# Antibody Fv variants against a YcaO domain-containing protein

The target is a YcaO domain-containing protein from Chromatiaceae.

Target sequence: MTSELLLHFEESLDAETREDLIARLADQLGVSAETHQSEKPHLMFLPTDPERSPPHRVLAAVREQGYHVRIVDL

Starting Fv, numbered sequentially along each chain: VH: EVQLVQSGAEVKKPGSSVKVSCKASGGSFINSNFSWVRQAPGQGLEWMGVIIPFIDTANYAQKFQGRVTITADESTSTAYMELSSLRSEDTAVYYCARLNFMEIGKPYWGQGTLVTVSS VL: NFMLTQPHSVSESPGKTVTISCTRSSGRIAFFNVQWYQQRPGSAPTTVIYENDKRPSGVPDRFSGSIDSSSNSASLTISGLKTEDEADYYCQSLDVYKFIMVFGGGTKLTVL

Predicted structure:
């Protein structure tokens, strides 16, 4: 089952960097490579399966890539 | 440092609308999400909805869908909640609550705005 | 959507310890942040625990929060109870996928 997380990065992401990161995450976590593109350079929508890739696993994988990321929450 | 100041108490007739403001100071407005939470006399806290200014998106609790509109104005650092088609059971204290999703920190609460709906 | 269930009331004597539970009906409580709010009569809520177990500046260390994944619940523990701790306490959690926030029904703490 697929849901979507909104992530905020301290780093500015250009399109190439975003695509590369999503490709690596899809390989590592089984997340979808299809993304909801944002024009804001600090944002990334990431389709996930909460059962396979719960929020804390997604954050850990992104942080292991060297990024400073948080989930946009309430 | 972080402060939320809400507009004053209101007395409204059934069928009318009310718009409550929440002026934010301190921290980054655009990186903060603003929820509206109400509390009827003697009752618990009830979430109404949220505005996420960073993505210009609001989401509402199902109970209020169609009657509530939550907005934000970055130029004045103010969040708003408008509730229409007021009924007597809408009598409550209305709170705004703020979370900066970019910083490690607690949610902050406004002082509350009493809205009384009576004929 | 999910619900957070709290006991309606708890009571305990000054100097003792009380624990207030908050059970999540669906989804894993451990995946989302839990906040705890204190509300004294006639006042706005104030945050006593955020992000599961963190205390804001000015909140005494006798307030603590915890998560129990096996029971899918959060707990607020108040040790060394004082009469000033008498208040309503609410837990709150969220669903970050849907941008939904939910409050527990609240617990009235009486210190006798």
């Amino acid at each position: 089952m697929t849901s979507e997380l909104l992530l905020h990065f301290e780093e500015s992401l250009d399109a190439e960097t975003r695509e590369d990161l999503i490709a690596r995450l899809a390989d590592q976590l089984g997340v979808s490579a299809e993304t909801h593109q944002s024009e804001k350079p600090h944002l990334m929508f990431l389709p996930t399966d909460p059962e396979r890739s719960p929020p804390h696993r997604v954050l850990a994988a992104v942080r292991e890539q060297g990024y400073h990321v948080r989930i946009v929450d309430l | 440092e972080v402060q939320l100041v809400q507009s004053g108490a209101e007395v409204k007739k059934p069928g009318s609308s009310v718009k409550v403001s929440c002026k934010a100071s301190g921290g980054s407005f655009i990186n903060s999400n603003f929820s509206w939470v109400r509390q009827a006399p003697g009752q618990g806290l009830e979430w109404m909805g949220v505005i996420i200014p960073f993505i210009d998106t609001a989401n509402y609790a199902q109970k209020f869908q169609g009657r509530v509109t939550i907005t934000a104005d970055e130029s004045t650092s103010t969040a708003y909640m408008e509730l229409s088609s007021l009924r007597s059971e809408d009598t409550a204290v209305y709170y705004c609550a703020r979370l900066n999703f970019m910083e490690i920190g607690k949610p902050y609460w406004g002082q509350g705005t009493l809205v009384t709906v009576s004929s | 959507n999910f619900m957070l269930t709290q006991p309606h009331s708890v009571s305990e004597s000054p100097g003792k310890t009380v624990t207030i539970s908050c059970t999540r009906s669906s989804g894993r409580i451990a995946f989302f942040n839990v906040q705890w709010y204190q509300q004294r009569p006639g006042s706005a809520p104030t945050t006593v625990i955020y992000e599961n177990d963190k205390r804001p500046s000015g909140v005494p260390d006798r307030f603590s929060g915890s998560i129990d994944s096996s029971s899918n619940s959060a707990s607020l523990t108040i040790s060394g109870l004082k009469t000033e701790d008498e208040a309503d306490y609410y837990c709150q959690s969220l669903d970050v996928y849907k941008f939904i926030m939910v409050f527990g029904g609240g617990t009235k703490l009486t210190v006798l």

All structures and binding effects here are computed predictions, so experiments might show something different.

## 1. VH F101H

With VH F101H, the Fv is predicted to bind more weakly than the starting design. In CDR-H3, the phenylalanine rests against target H8 and V72 while its backbone hydrogen-bonds to target R70. The histidine variant cannot be placed reliably, leaving the cause unclear. The start remains the running best.

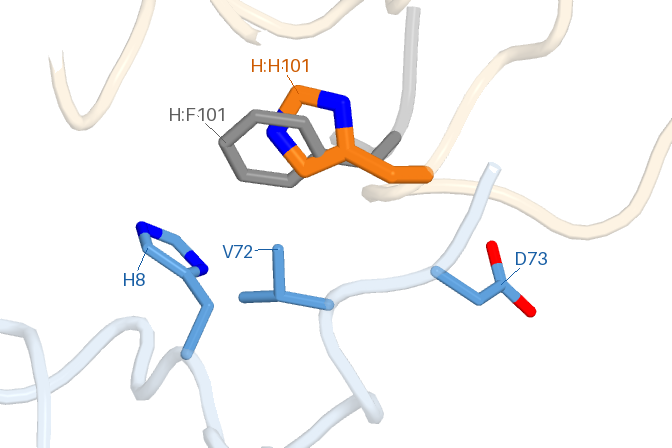
VH F101H, with the old side chain in gray, the new one in orange, and target H8, V72 and D73 in blue. These views use one predicted model apiece and draw its polar contacts as dashes; a bond that most other predictions lack is treated as absent in the text.

## 2. VH F54V

VH F54V is predicted to bind much more tightly and becomes the running best. This CDR-H2 position keeps its contact with target L43 and its backbone hydrogen bond to target K40, but gives up the ring's packing against target H8 and K40. VL N33 also loses its hydrogen bond to target D73. A smaller hydrophobic residue may fit more easily, although the contacts alone do not explain the gain.

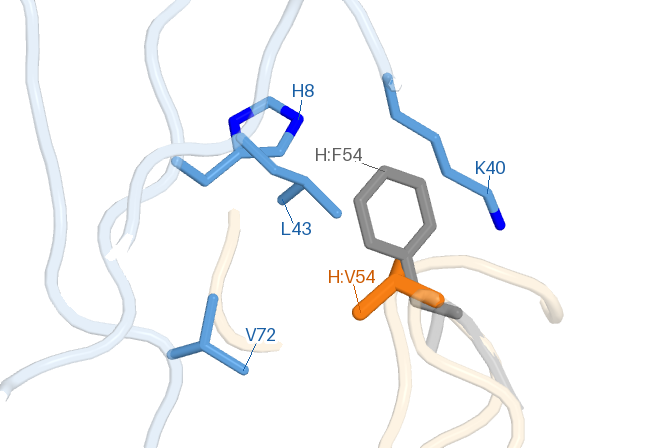
VH F54V beside target H8, K40, L43 and V72.

## 3. VH I104E + VL V96I

Tighter binding is predicted for VH I104E + VL V96I, and both changes are carried forward. VH 104, in CDR-H3, only grazes target R70 before and after. In CDR-L3, the isoleucine keeps the valine's contacts with target I71 and D73 but not L5. Elsewhere, VH N33 meets target L74, VH I55 reaches target F45 and VL N33 regains its bond to target D73, while VH V54 loses its bond to target K40. Neither change can be credited alone.

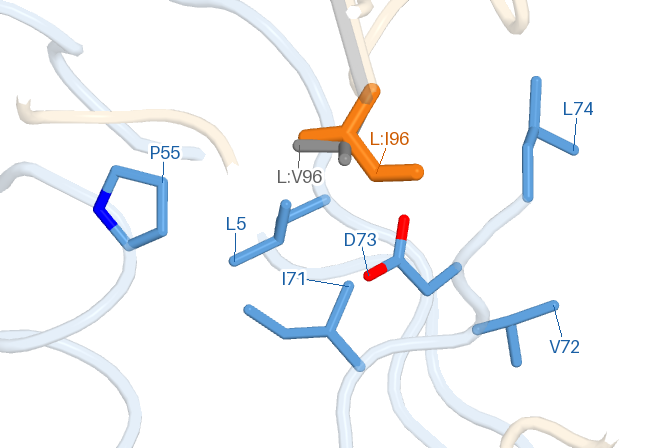
VL V96I beside target L5, I71 and D73.

## 4. VH F101I + VL F99W

The candidate VH F101I + VL F99W is predicted to bind about as tightly as the running best, which stays. The isoleucine keeps target V72 but loses H8 and D73. In CDR-L3, the tryptophan holds target L74, trades L6 for F45 and hydrogen-bonds to the backbone of target E4. Gains and losses may cancel.

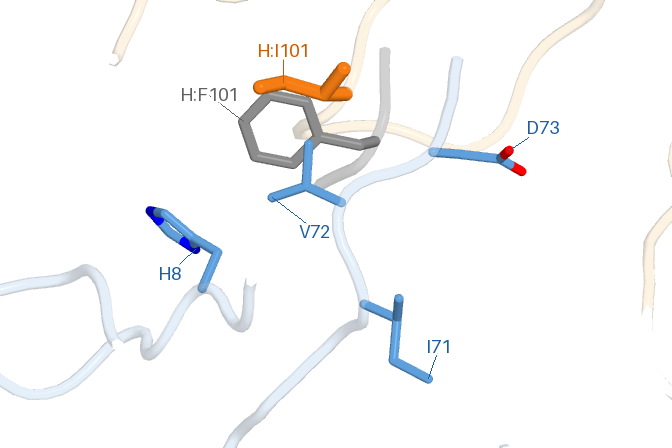
VH F101I near target H8, V72 and D73.

## 5. VL Y97R

VL Y97R is predicted to bind much more weakly and is dropped. The CDR-L3 tyrosine lies against target S3, L5 and P50. Arginine keeps S3 and L5 but loses P50, and VL F31 shifts from target P55 to H56. A flexible, charged side chain probably suits this largely nonpolar patch poorly.

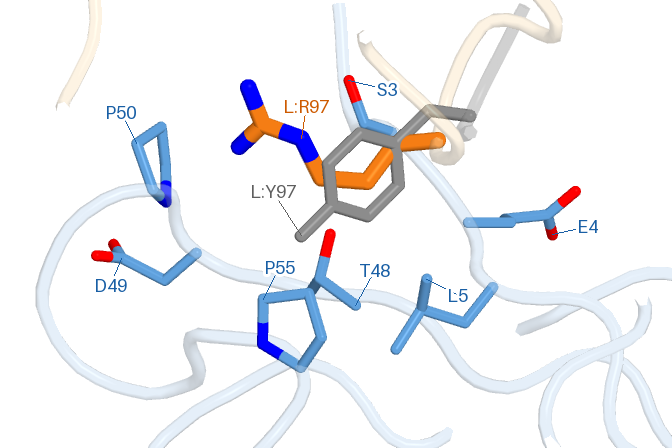
VL Y97R beside target S3, L5 and P50.

## 6. VH I52Y + VH E103Q

Much weaker binding is predicted for VH I52Y + VH E103Q, so neither is kept. VH I52 in CDR-H2 sits against target L74, whereas VH E103 in CDR-H3 only brushes target R70. Tyrosine might crowd target L74, but there is no dependable model of this complex, and the lost charge could also matter.

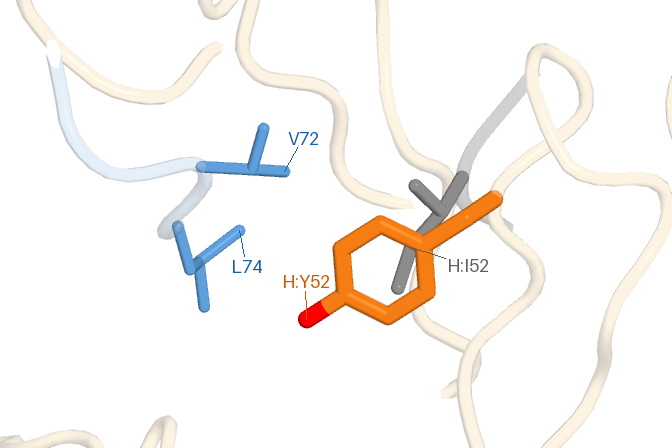
VH I52Y near target V72 and L74.

## 7. VL F31L + VL I96Q

VL F31L + VL I96Q is predicted to bind more weakly and is set aside. In CDR-L1, the phenylalanine covers target P54 and P55, while leucine meets target P50 instead. The glutamine only skims target I71 and D73, where isoleucine packs. A new backbone hydrogen bond between VL Y97 and target E4 apparently does not repay the lost packing.

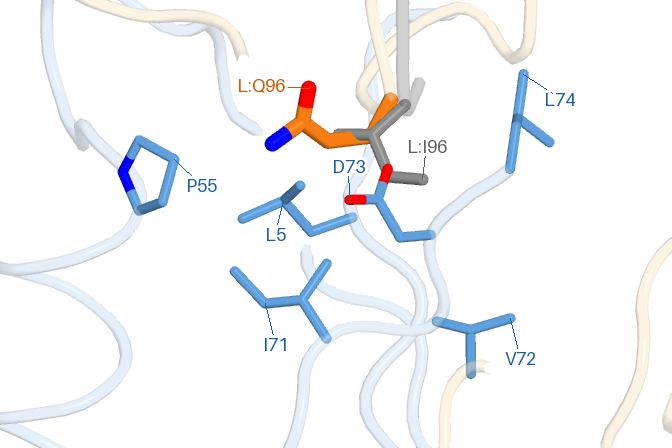
VL I96Q beside target L5, I71 and D73.

## 8. VL F31A + VL Y97A

With VL F31A + VL Y97A, the Fv is predicted to bind much more weakly, and the running best stands. VL 31 loses target P54 and P55, and VL 97 goes from packing against target S3, L5 and P50 to marginal contact. The salt bridge from VL R28 to target E51 also disappears. Methyl groups seem too small to cover this surface, though each change's share is unknown.

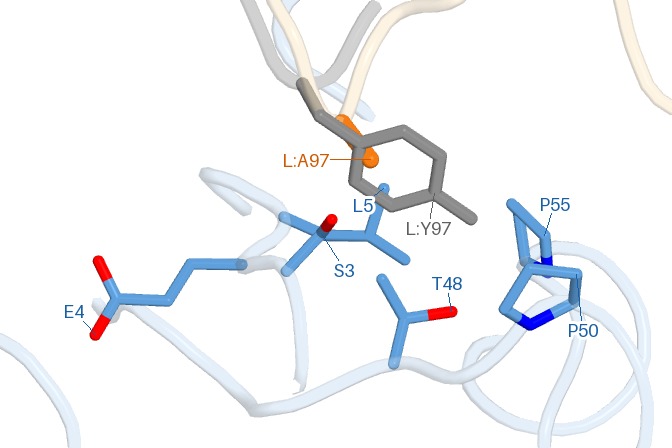
VL Y97A near target S3, L5 and P50.

## 9. VH L99V + VL I100D

The pair VH L99V + VL I100D is predicted to bind much more weakly and is dropped. In CDR-H3, the shorter valine keeps target L74 but no longer reaches D73. VL 100 in CDR-L3 hardly meets target L74 in either form. So small a contact change does not explain so large a loss; an added acid in the region of target D73 may contribute.

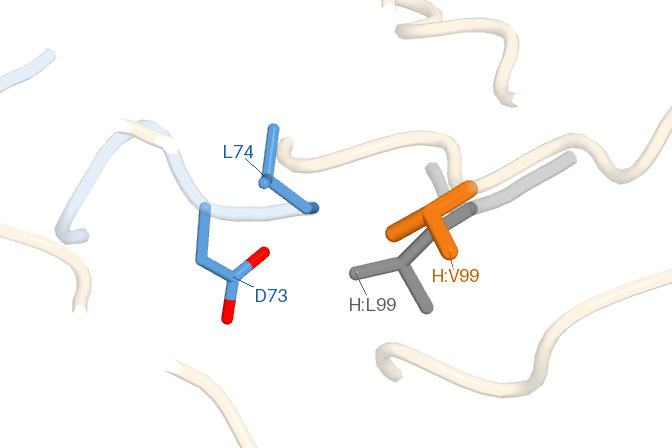
VH L99V beside target D73 and L74.

## 10. VH F101Y + VL Y97L

Predicted binding is essentially unchanged by VH F101Y + VL Y97L, so the running best stays. The new tyrosine keeps the ring contacts with target H8, V72 and D73 and adds a hydrogen bond to H8. The leucine still covers target S3, L5 and P50 and adds T48. This suggests that a bulky aliphatic residue can serve at VL 97, at least in this pairing.

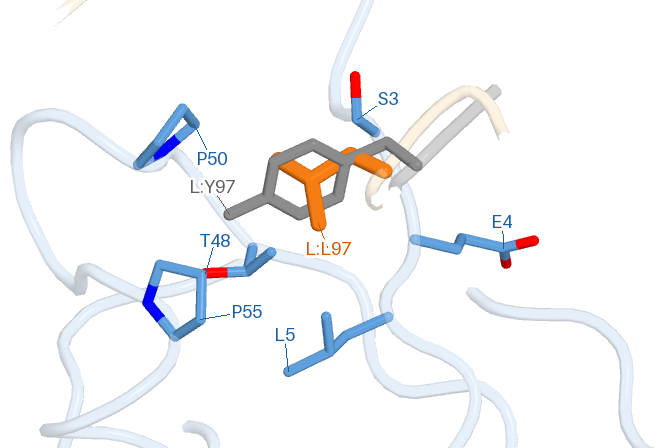
VL Y97L beside target S3, L5, T48 and P50.

## 11. VH N33Y + VL F99T

VH N33Y + VL F99T is predicted to bind much more weakly and is not kept. In the running best, VH N33 of CDR-H1 hydrogen-bonds to the backbone of target D73 and touches L74, while VL F99 lies against target L6 and L74. The candidate's placement is too uncertain to read, but losing the amide or the ring could plausibly disturb this arrangement.

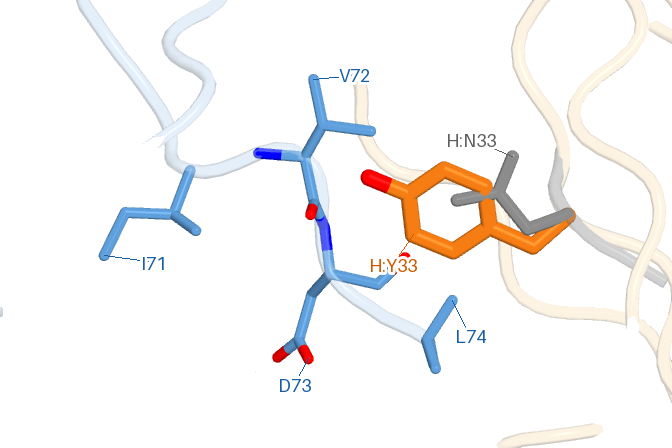
VH N33Y, laid onto the earlier design's pose, near target D73 and L74.

## 12. VH I52M + VL F31I

Weaker binding is predicted for VH I52M + VL F31I, leaving the running best in place. Methionine preserves the contact with target L74, while isoleucine keeps target P55 but loses P54. VH I55 also leaves target F45, and VL N33 loses its bond to target D73. A flat ring may span the adjacent prolines better, though the methionine could share the blame.

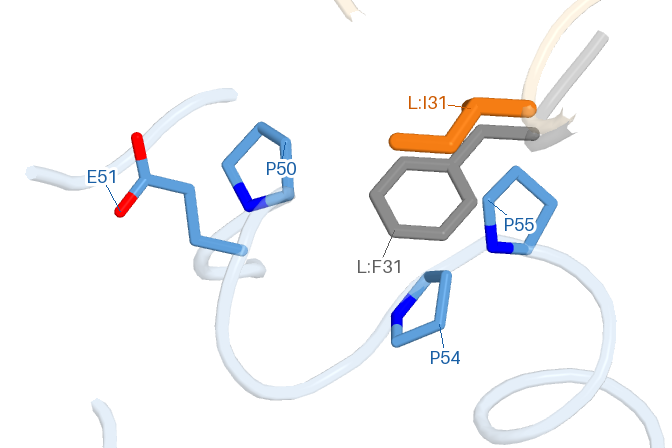
VL F31I near target P54 and P55.

## 13. VH I55T + VH L99V

The candidate VH I55T + VH L99V is predicted to bind more weakly and is dropped. In CDR-H2, isoleucine rests on target L6 and F45, whereas threonine makes only glancing contact. Valine again falls short of target D73, and VH N33 and VH I52 come away from target L74. Reduced nonpolar packing is a likely cause.

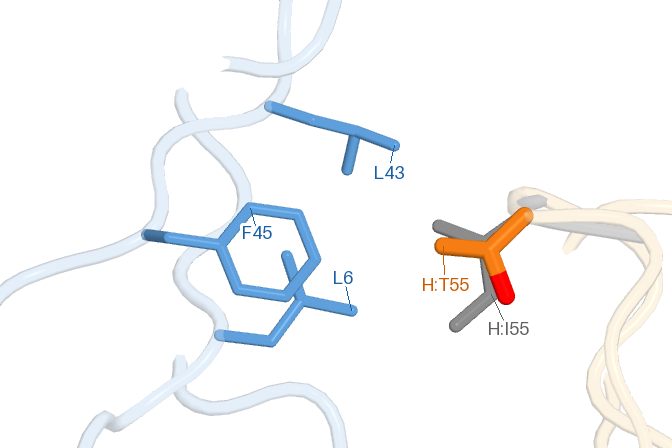
VH I55T beside target L6, L43 and F45.

## 14. VH L99H + VH F101H

VH L99H + VH F101H is predicted to bind more tightly and becomes the running best. VH H99 keeps the leucine's packing against target D73 and L74 and adds a hydrogen bond to D73. VH H101 leaves target D73, stays against H8 and V72, and hydrogen-bonds to H8. Among other shifts, VH M102 gains packing against target R70, and VL L94 against target L74.

Histidine can pack and hydrogen-bond at once, which may suit this partly polar surface. Yet VH F101H alone weakens predicted binding in the starting design, so its effect appears to depend on VH H99 or on the changes kept earlier.

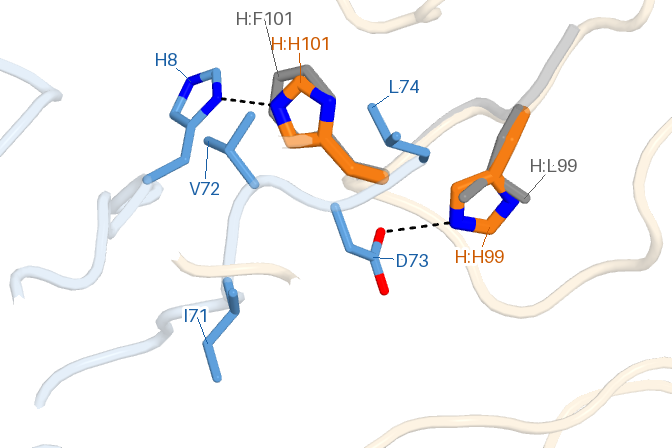
VH L99H + VH F101H beside target H8, V72, D73 and L74.

## 15. VH I55Q

With VH I55Q, the Fv is predicted to bind more weakly, so isoleucine stays. Both residues touch target L6, and the contacts do not explain the difference. A polar amide is probably a poorer partner for that leucine than a branched hydrocarbon.

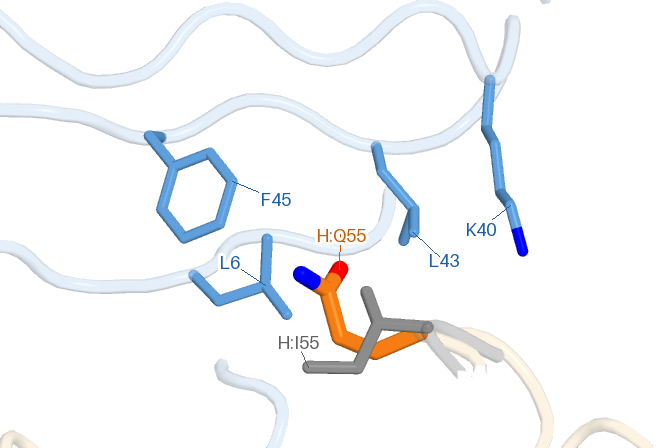
VH I55Q near target L6, L43 and F45.

## 16. VH P53D + VL Y97H

Much weaker binding is predicted for VH P53D + VL Y97H, and neither is kept. The CDR-H2 proline brushes target K40, while aspartate makes no lasting contact. Histidine retains target S3, L5 and P50 and adds a hydrogen bond to T48, but VL R28 loses its packing and salt bridge with target E51. That loss, or a less rigid CDR-H2, may outweigh the new bond.

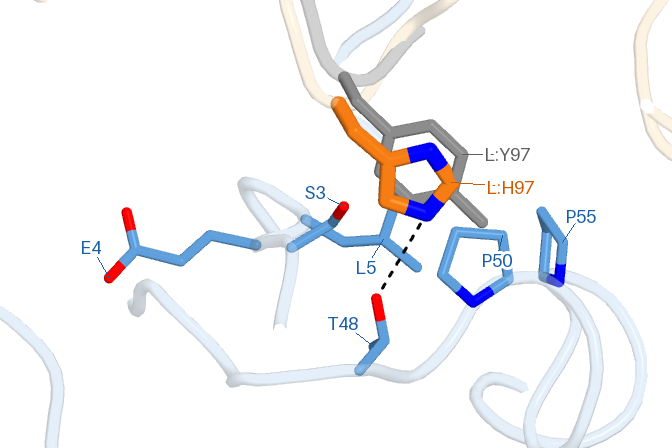
VL Y97H beside target S3, L5, T48 and P50.

## 17. VH H101D + VL I96P

VH H101D + VL I96P is predicted to bind much more weakly and is dropped. The aspartate loses target H8 and lies against target V72 and D73, where like charges probably repel. The hydrogen bonds from VH H99 to target D73 and from the VH M102 backbone to target R70 both vanish. Proline keeps target L5 but gives up P55, I71 and D73, so either change could be costly.

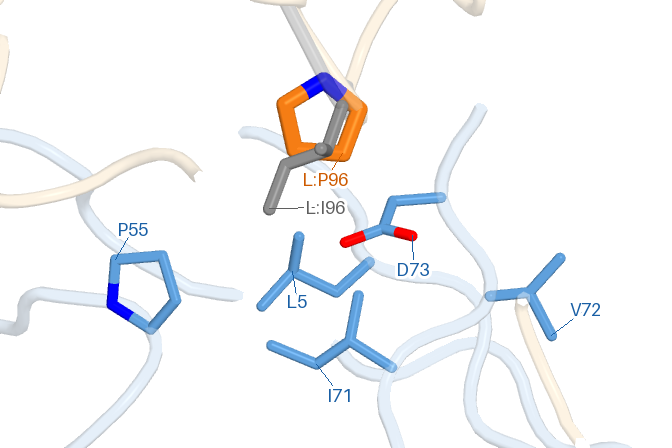
VL I96P near target L5, P55, I71 and D73.

## 18. VH I55E + VH H101Y

The pair VH I55E + VH H101Y is predicted to bind more weakly, and the running best stands. Glutamate trades target L6 for L43 and F45 and hydrogen-bonds to target S38. Tyrosine still meets target H8 and V72, but without the histidine's hydrogen bond. Both that missing bond and a charge beside hydrophobic residues may count against it.

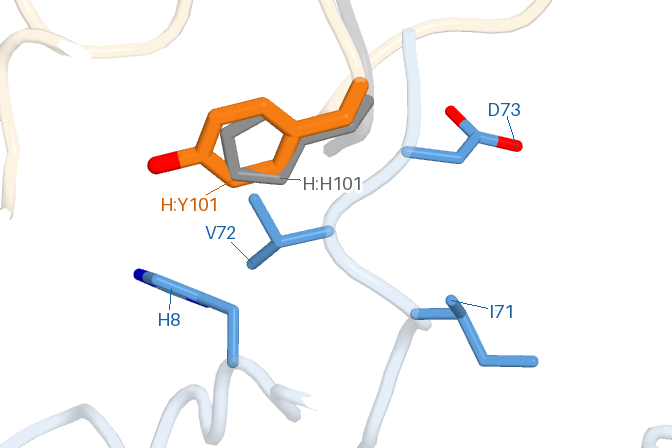
VH H101Y beside target H8 and V72.

## The best design and what the target favors

Candidate 14 is the best overall, carrying VH F54V + VH L99H + VH F101H + VH I104E + VL V96I. It is predicted to bind much more tightly than the start, and its interface is modelled with confidence.

Final sequence: VH: EVQLVQSGAEVKKPGSSVKVSCKASGGSFINSNFSWVRQAPGQGLEWMGVIIPVIDTANYAQKFQGRVTITADESTSTAYMELSSLRSEDTAVYYCARHNHMEEGKPYWGQGTLVTVSS VL: NFMLTQPHSVSESPGKTVTISCTRSSGRIAFFNVQWYQQRPGSAPTTVIYENDKRPSGVPDRFSGSIDSSSNSASLTISGLKTEDEADYYCQSLDIYKFIMVFGGGTKLTVL

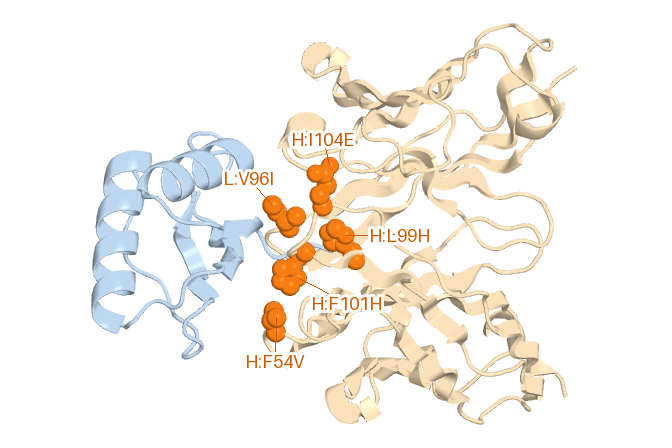
The whole final complex, with the target pale blue, the binder pale orange and side chains that differ from the start as orange spheres.

The predictions favor a binder that surrounds target L74 with nonpolar side chains, here VH V50 and I52 and VL L94, F99 and M101, while VH N33 and H99 hydrogen-bond to target D73. Histidines at VH 99 and 101 are favored as a pair, the latter bonding to target H8, with VH M102 against target R70. Beside target L43 and L6, compact hydrophobic residues do best: valine at VH 54 and isoleucine at VH 55.

On VL, the predictions favor phenylalanine at 31 over target P54 and P55, isoleucine at 96 against target I71, tyrosine or possibly leucine at 97 against target L5 and P50, and arginine at 28 opposite target E51.

They disfavor phenylalanine at VH 54, polar residues at VH 55 and arginine at VL 97. Paired changes also argue, less directly, against acids near target D73, tyrosine at VH 33 or 52, valine at VH 99, smaller residues at VL 31, and glutamine or proline at VL 96.